# Variants of a minibinder against a Microbacteriaceae thioredoxin

The target was the thiol reductase thioredoxin from Microbacteriaceae.

Target sequence: MQLDLWTSAFCAPCAAARRAVADAARIVPGLDVVERDVASYPDDAEDLGIRSTPTIIVRRADGAEVFRSPGVPSRDQLLLAVAKAVD

Starting binder sequence: SRRLKARILIFYLRNFLRTVYKEIAKRYGKEEADRVFTLEELEKVEKIEDEEEELRKLVEILKRVKNYPGLPPNMKKDAIEGYDETVKLLESN

The two are predicted to dock like this:
């Protein structure tokens, strides 16, 4: 299962998102986390419809998206999303 | 893996149910929260050694929670999603 955290420069809520993601990764050792800056990957961000930061996307191993954040999710919301992504 | 998903759901449900209890108690009083489930019931369930048995008992509590009409909309959504994921796990091989 994979978690992509989309961020940007001058993004005040991104620190909270990093903390929530770090907490989830500590609890779930098989969670692959990748942080991507929108300015560094603008074509990928556009293709995925990233319209704001932070945006968190959780995927199954087969690439299926099971969760996309409406902002900064709680640790518990992330854990439920990750549970949906297992298998 | 089935075992990993079970462990994540147990961790999630233990914490989520405490959050629900506290919210019901805050809004409607401890007596009303105890009518849905008691912290003593939750503590007994958390001591079950078999993960699948613990999940089955957690689901019984969660069923009362998701059907409780006083839940805030976001908690109700989380309760329904947690219930559905846990039932999927318990019904799979």
């Amino acid at each position: 299962m994979q978690l992509d955290l989309w961020t940007s420069a001058f993004c005040a809520p991104c620190a909270a998102a990093r903390r929530a993601v770090a907490d989830a990764a500590r609890i779930v050792p098989g969670l692959d986390v990748v942080e991507r800056d929108v300015a560094s990957y603008p074509d990928d961000a556009e293709d995925l419809g990233i319209r704001s930061t932070p945006t968190i996307i959780v995927r199954r191993a087969d690439g299926a998206e099971v969760f996309r954040s409406p902002g900064v999710p709680s640790r518990d919301q992330l854990l439920l999303a990750v549970a949906k992504a297992v298998d | 893996s089935r075992r990993l998903k079970a462990r994540i759901l147990i961790f999630y449900l233990r914490n989520f149910l405490r959050t629900v209890y506290k919210e019901i108690a805050k809004r409607y009083g401890k007596e009303e929260a105890d009518r849905v489930f008691t912290l003593e019931e939750l503590e007994k369930v958390e001591k079950i050694e078999d993960e699948e048995e613990e999940l089955r008992k957690l689901v019984e509590i969660l069923k009362r929670v998701k059907n409780y009409p006083g839940l805030p909309p976001n908690m109700k959504k989380d309760a329904i999603e947690g219930y559905d994921e846990t039932v999927k796990l318990l019904e799979s091989n």

All structures and effects on binding were predicted by computer, not measured.

## 1. I8→V

The change I8→V in binder helix 1 was predicted to be tolerated, leaving the starting design as the reference, the best design so far. Isoleucine had rested against target V28, L79 and A83. The shorter valine kept V28 and A83 but lost L79, which binder Y12 now reached. That exchange may have preserved the coverage of this hydrophobic patch.

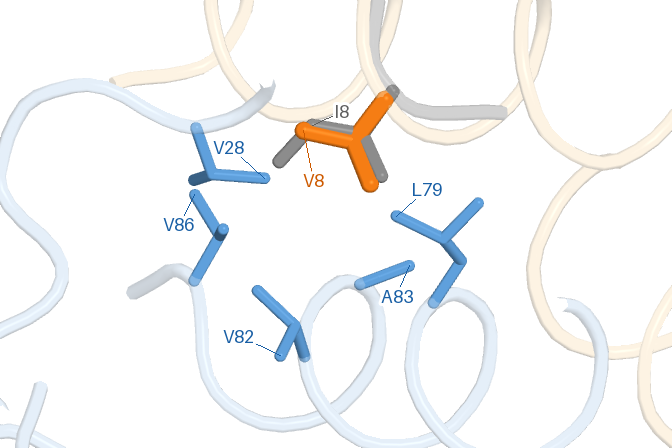
Binder I8→V with target V28, L79, V82, A83 and V86, showing the old side chain in gray, the new one in orange and the target residues in blue. Each close-up shows one of several predicted models, with close polar atoms joined by dashes; the text follows the consensus of the predictions, so the two can differ.

## 2. R2→K

With R2→K near the start of helix 1, the binder came out level in the prediction. Arginine had only grazed target D87, and lysine made no lasting contact. The change kept the positive charge and apparently gave up little at the interface. The reference stayed the same.

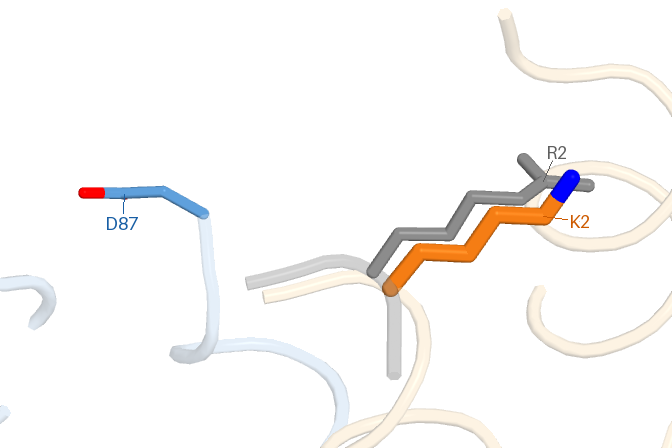
Binder R2→K beside target D87.

## 3. N15→Y

The helix 1 mutant N15→Y came out behind in the prediction and was set aside. Asparagine had made only marginal contact with target R75 and D76, whereas tyrosine lay against both. An aromatic ring may have been a poor partner for this charged pair in the starting design, despite the added contact.

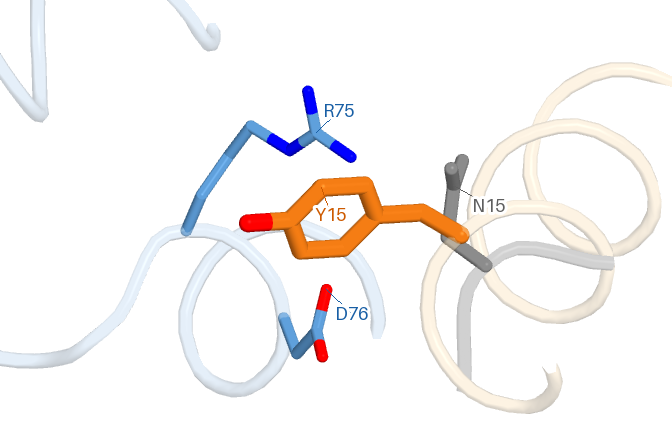
Binder N15→Y with target R75 and D76.

## 4. S1→V

At the binder's N-terminus, S1→V was predicted to be damaging and was not kept. Serine had brushed target V86 and D87, while valine settled against V86 alone. Pairing two nonpolar side chains would ordinarily seem favorable, so the contacts did not readily explain the result.

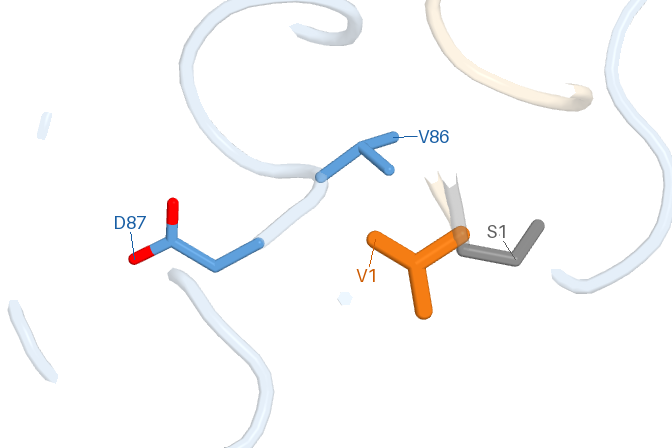
Binder S1→V near target V86 and D87.

## 5. L4→W

The prediction put L4→W, in helix 1, far behind the reference. Leucine had lightly touched target M1 and V86, but the tryptophan mutant could not be placed reliably on the target. The large indole may not have fitted at this edge of the interface, although no dependable structure was available to show it. L4 was retained.

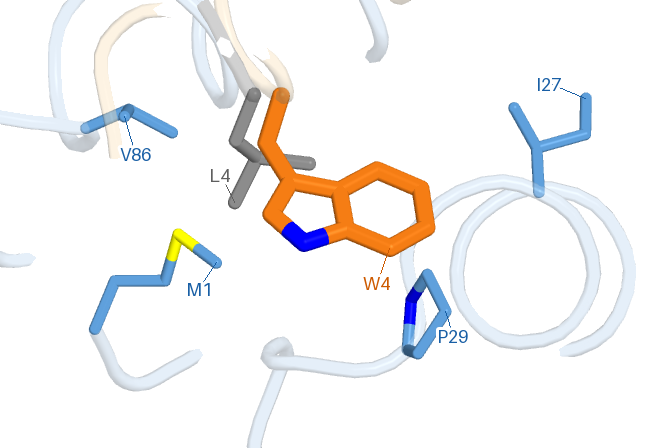
Binder L4→W with target M1, I27, P29 and V86.

## 6. I8→V and D78→L

Combining I8→V in helix 1 with D78→L in helix 5 was predicted to be advantageous. V8 again ceded target L79 to binder Y12. Binder D78 had scarcely reached target Q77 and L80, whereas leucine rested against Q77. Target D76 also gained a contact with binder F16 and a hydrogen bond from binder T19.

Because I8→V alone had been neutral, the gain probably came from D78→L or from the pairing. Removing a negative charge near target D76 may have let the surfaces settle together. Both changes entered the new reference.

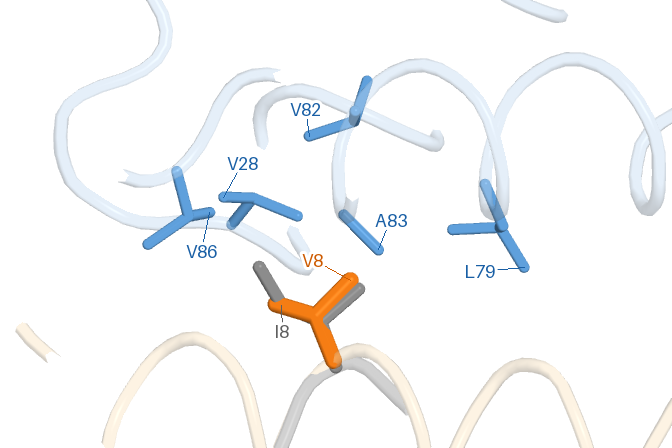
Binder I8→V among target V28, L79, V82, A83 and V86.

## 7. L55→F

The mutant carrying L55→F in helix 4 came out ahead in the prediction and became the reference. Neither side chain had a persistent contact with the target. Elsewhere, binder F16 gained a backbone hydrogen bond to target D76, and binder L78 extended to target D76 and L80, while binder Y12 lost target L79. The effect was presumably indirect, perhaps through altered packing between the binder's helices.

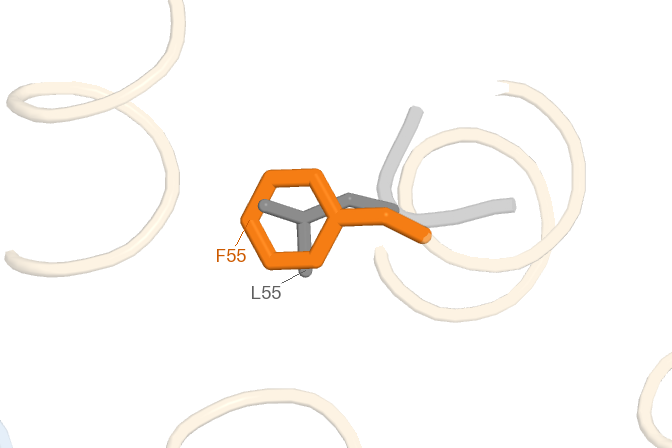
Binder L55→F, with no target residue close enough to be drawn.

## 8. E46→V and L78→D

Together, E46→V in helix 3 and the reversal L78→D in helix 5 were predicted to be severely damaging, and both were discarded. Binder E46 had no regular partner on the target, whereas L78 had lain across target D76, Q77 and L80. The mutant yielded no reliable model of the complex. Returning a carboxylate to the vicinity of target D76 was a plausible cause, but an effect of E46→V on the fold could not be excluded.

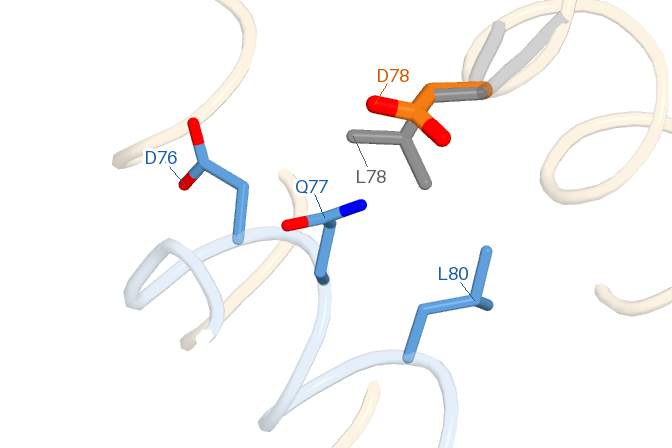
Binder L78→D with target D76, Q77 and L80, the mutant superimposed on the earlier design's pose.

## 9. N15→Y and E85→T

The pair N15→Y in helix 1 and E85→T in helix 5 was predicted to be tolerated, and the reference stood. Binder N15 had contacted target R75, and tyrosine added the hydrophobic I27 and L79. At binder position 85, threonine kept target L80 but lost K84. Binder K5 gained target A83, while the backbone hydrogen bond from binder F16 to target D76 disappeared.

Tyrosine found more suitable, nonpolar neighbors than in mutant 3, which may have offset the losses. The effects of the two changes could not be separated.

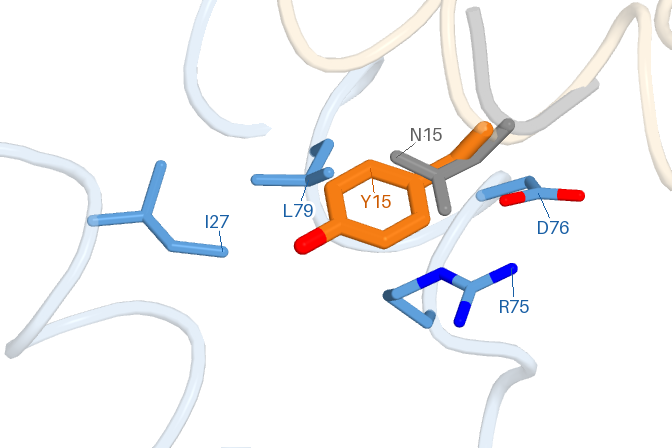
Binder N15→Y with target I27, R75, D76 and L79.

## 10. K5→M

In helix 1, K5→M left the binder far behind in the prediction and was rejected. Lysine had lain against target V86 and hydrogen-bonded to its backbone. With methionine, the binder's placement became uncertain. Methionine has a similar reach but neither a charge nor a side-chain hydrogen-bond donor, suggesting that the lysine amino group mattered near the target's C-terminus.

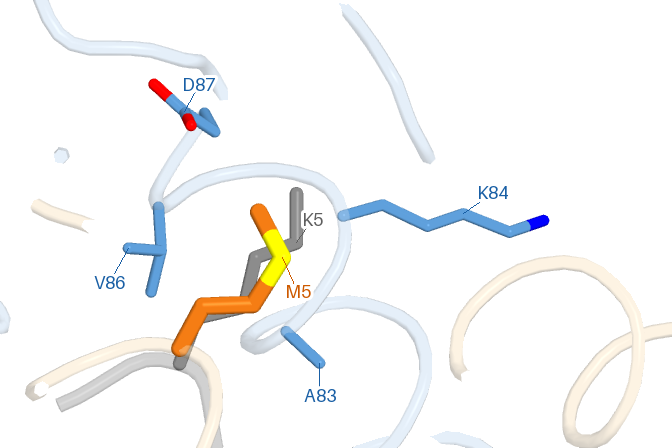
Binder K5→M beside target A83, K84, V86 and D87.

## 11. N15→S

Shortening a helix 1 side chain through N15→S was predicted to be advantageous, and this mutant became the reference. Asparagine had simply leaned on target R75, whereas serine formed hydrogen bonds with both R75 and D76. Binder Y12 also regained target L79. A compact side chain whose hydroxyl can both donate and accept hydrogen bonds appeared well suited to these oppositely charged neighbors.

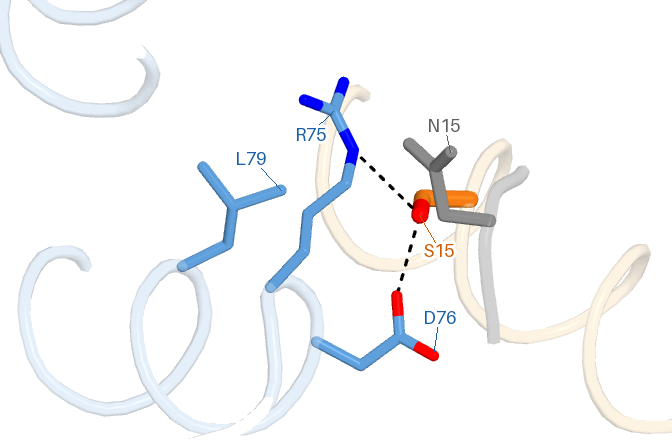
Binder N15→S with target R75, D76 and L79.

## 12. F11→A

The helix 1 mutant F11→A came out about even with the reference in the prediction and was not carried forward. Phenylalanine had rested on target I27, while alanine only skimmed I27 and L79. Since removing the whole ring made little difference, this contact probably contributed little.

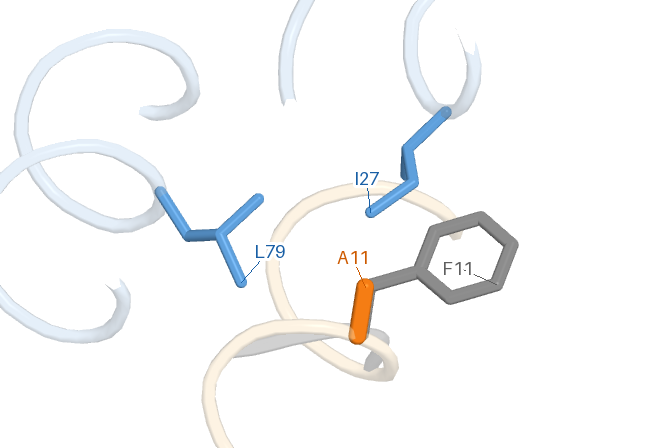
Binder F11→A near target I27 and L79.

## 13. S15→R and F16→K

Introducing S15→R and F16→K into helix 1 was predicted to be highly damaging, and neither was kept. Both new side chains formed salt bridges with target D76, but the hydrogen bonds of S15 and F16 were gone, and R15 sat against the similarly charged target R75. Hydrogen bonds from binder K5 to target V86 and from binder T19 to target D76 also vanished, as did the contact of binder L78 with D76.

Binder V8 and L89 gained target L79 and K84, respectively. Repulsion and lost hydrogen bonds may have outweighed all these gains, though this mutant did not isolate either change.

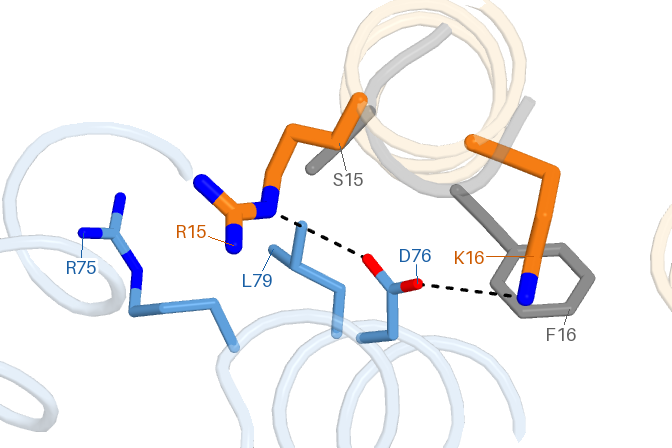
Binder S15→R and F16→K with target R75, D76 and L79.

## 14. L78→Q

With L78→Q in helix 5, the binder came out behind in the prediction, so leucine stayed. Leucine had spanned target D76, Q77 and L80, whereas glutamine touched only D76 and hydrogen-bonded to its backbone. Binder K5 also lost its hydrogen bond to target V86. Broad nonpolar contact seemed more useful here than a localized polar interaction, consistent with the aspartate variants.

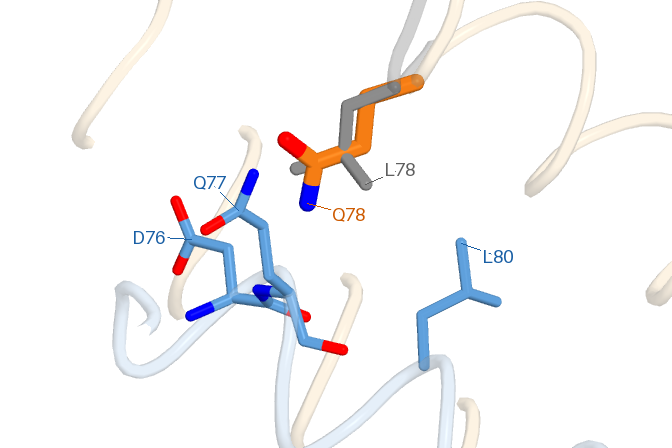
Binder L78→Q beside target D76, Q77 and L80.

## 15. S1→H and G82→V

The binder with S1→H at its N-terminus and G82→V in helix 5 fell far behind in the prediction and was dropped. Histidine kept serine's faint contact with target V86 but not with D87. Valine pressed on target L80, which glycine had hardly touched, and binder E81 reached target K84. However, binder F16 lost both its packing and its hydrogen bond with target D76, and binder K5 lost its bond to target V86.

Added bulk in helix 5 may have displaced helix 1, but neither change was tested alone.

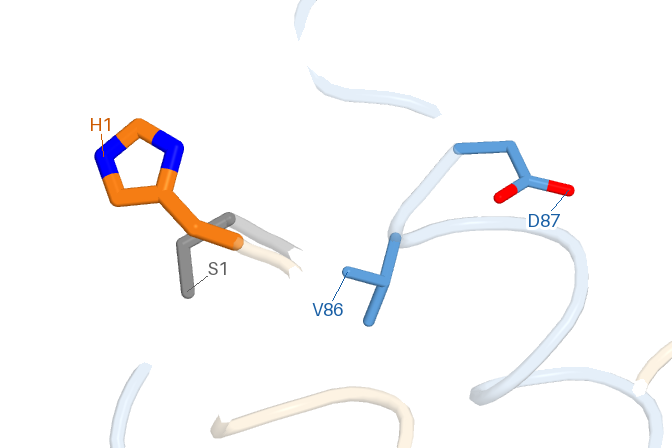
Binder S1→H near target V86 and D87.

## 16. S15→T and E31→K

The combination of S15→T in helix 1 and E31→K in helix 2 was predicted to be damaging, leaving the reference in place. Threonine contacted target R75 and D76 but hydrogen-bonded only to R75, and binder Y12 lost target L79. Binder position 31 made no consistent target contact in either form. Threonine's extra methyl group may have misaligned the hydroxyl, although the charge reversal could also have contributed.

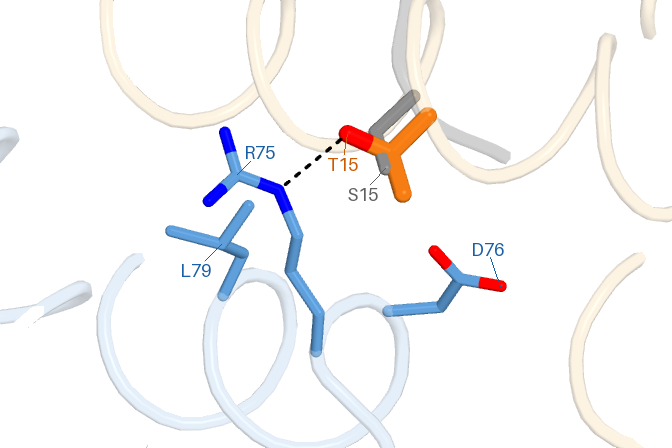
Binder S15→T with target R75, D76 and L79.

## 17. F16→K

On its own, F16→K in helix 1 came out far behind in the prediction and was not adopted. Lysine still touched target D76, but without the backbone hydrogen bond. Binder K5 and S15 lost their hydrogen bonds to target V86 and R75, respectively. Binder L4 left target P29, while binder L89 gained target K84 and S15 now packed against R75.

These scattered losses suggested that phenylalanine helped seat the whole helix. This change alone could therefore have accounted for much of the decline in mutant 13.

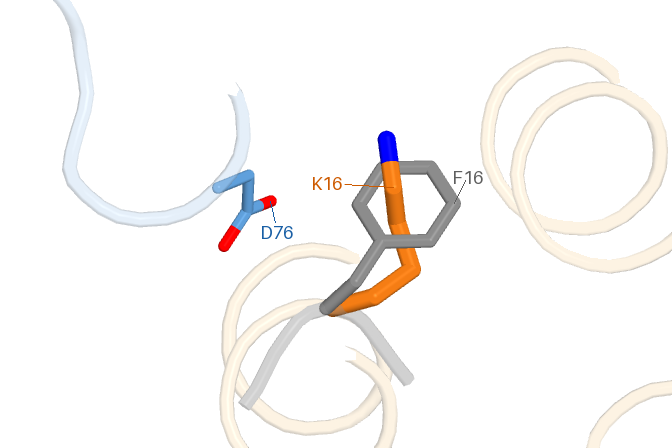
Binder F16→K beside target D76.

## Final design and target preferences

The best design was mutant 11, which carried I8→V, N15→S, L55→F and D78→L. It came out far ahead of the starting design in the prediction, with a confidently modelled interface.

Final binder sequence: SRRLKARVLIFYLRSFLRTVYKEIAKRYGKEEADRVFTLEELEKVEKIEDEEEEFRKLVEILKRVKNYPGLPPNMKKLAIEGYDETVKLLESN

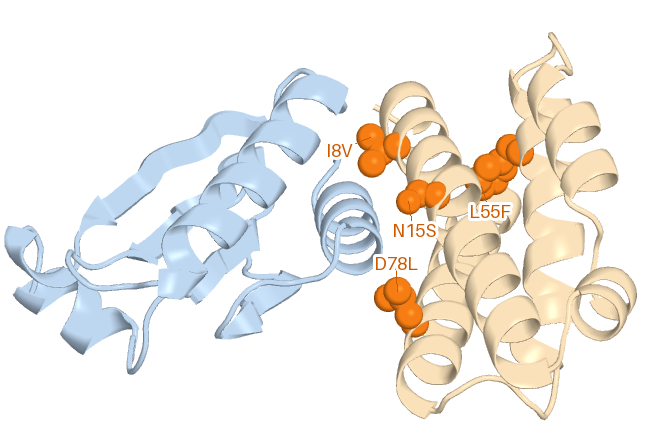
The final complex, with the target in pale blue, the binder in pale orange and the side chains that differ from the start as orange spheres.

The predictions favored a helix that covered the target's hydrophobic patch of V28, L79, L80, V82 and A83, here through binder V8, L9 and Y12. Position 8 accepted valine or isoleucine, and position 11 did not need its ring. Polar anchors flanked this patch: binder K5 bonded to the backbone of target V86, while the small S15 bridged target R75 and D76. The backbone of the aromatic binder F16 also bonded to D76, as did binder T19. From helix 5, a nonpolar L78 was preferred against target D76, Q77 and L80, and binder E85 contacted target L80 and K84. Away from the interface, phenylalanine was favored over leucine at binder position 55.

The predictions argued against valine at binder position 1, tryptophan at 4, methionine at 5, lysine at 16 and a polar or acidic residue at 78. Side chains larger than serine at 15 and added bulk at 82 also looked unfavorable, though much of that evidence came from paired changes. Overall, they favored preserving the hydrogen bonds at both ends of the hydrophobic patch over adding contacts or salt bridges at their expense.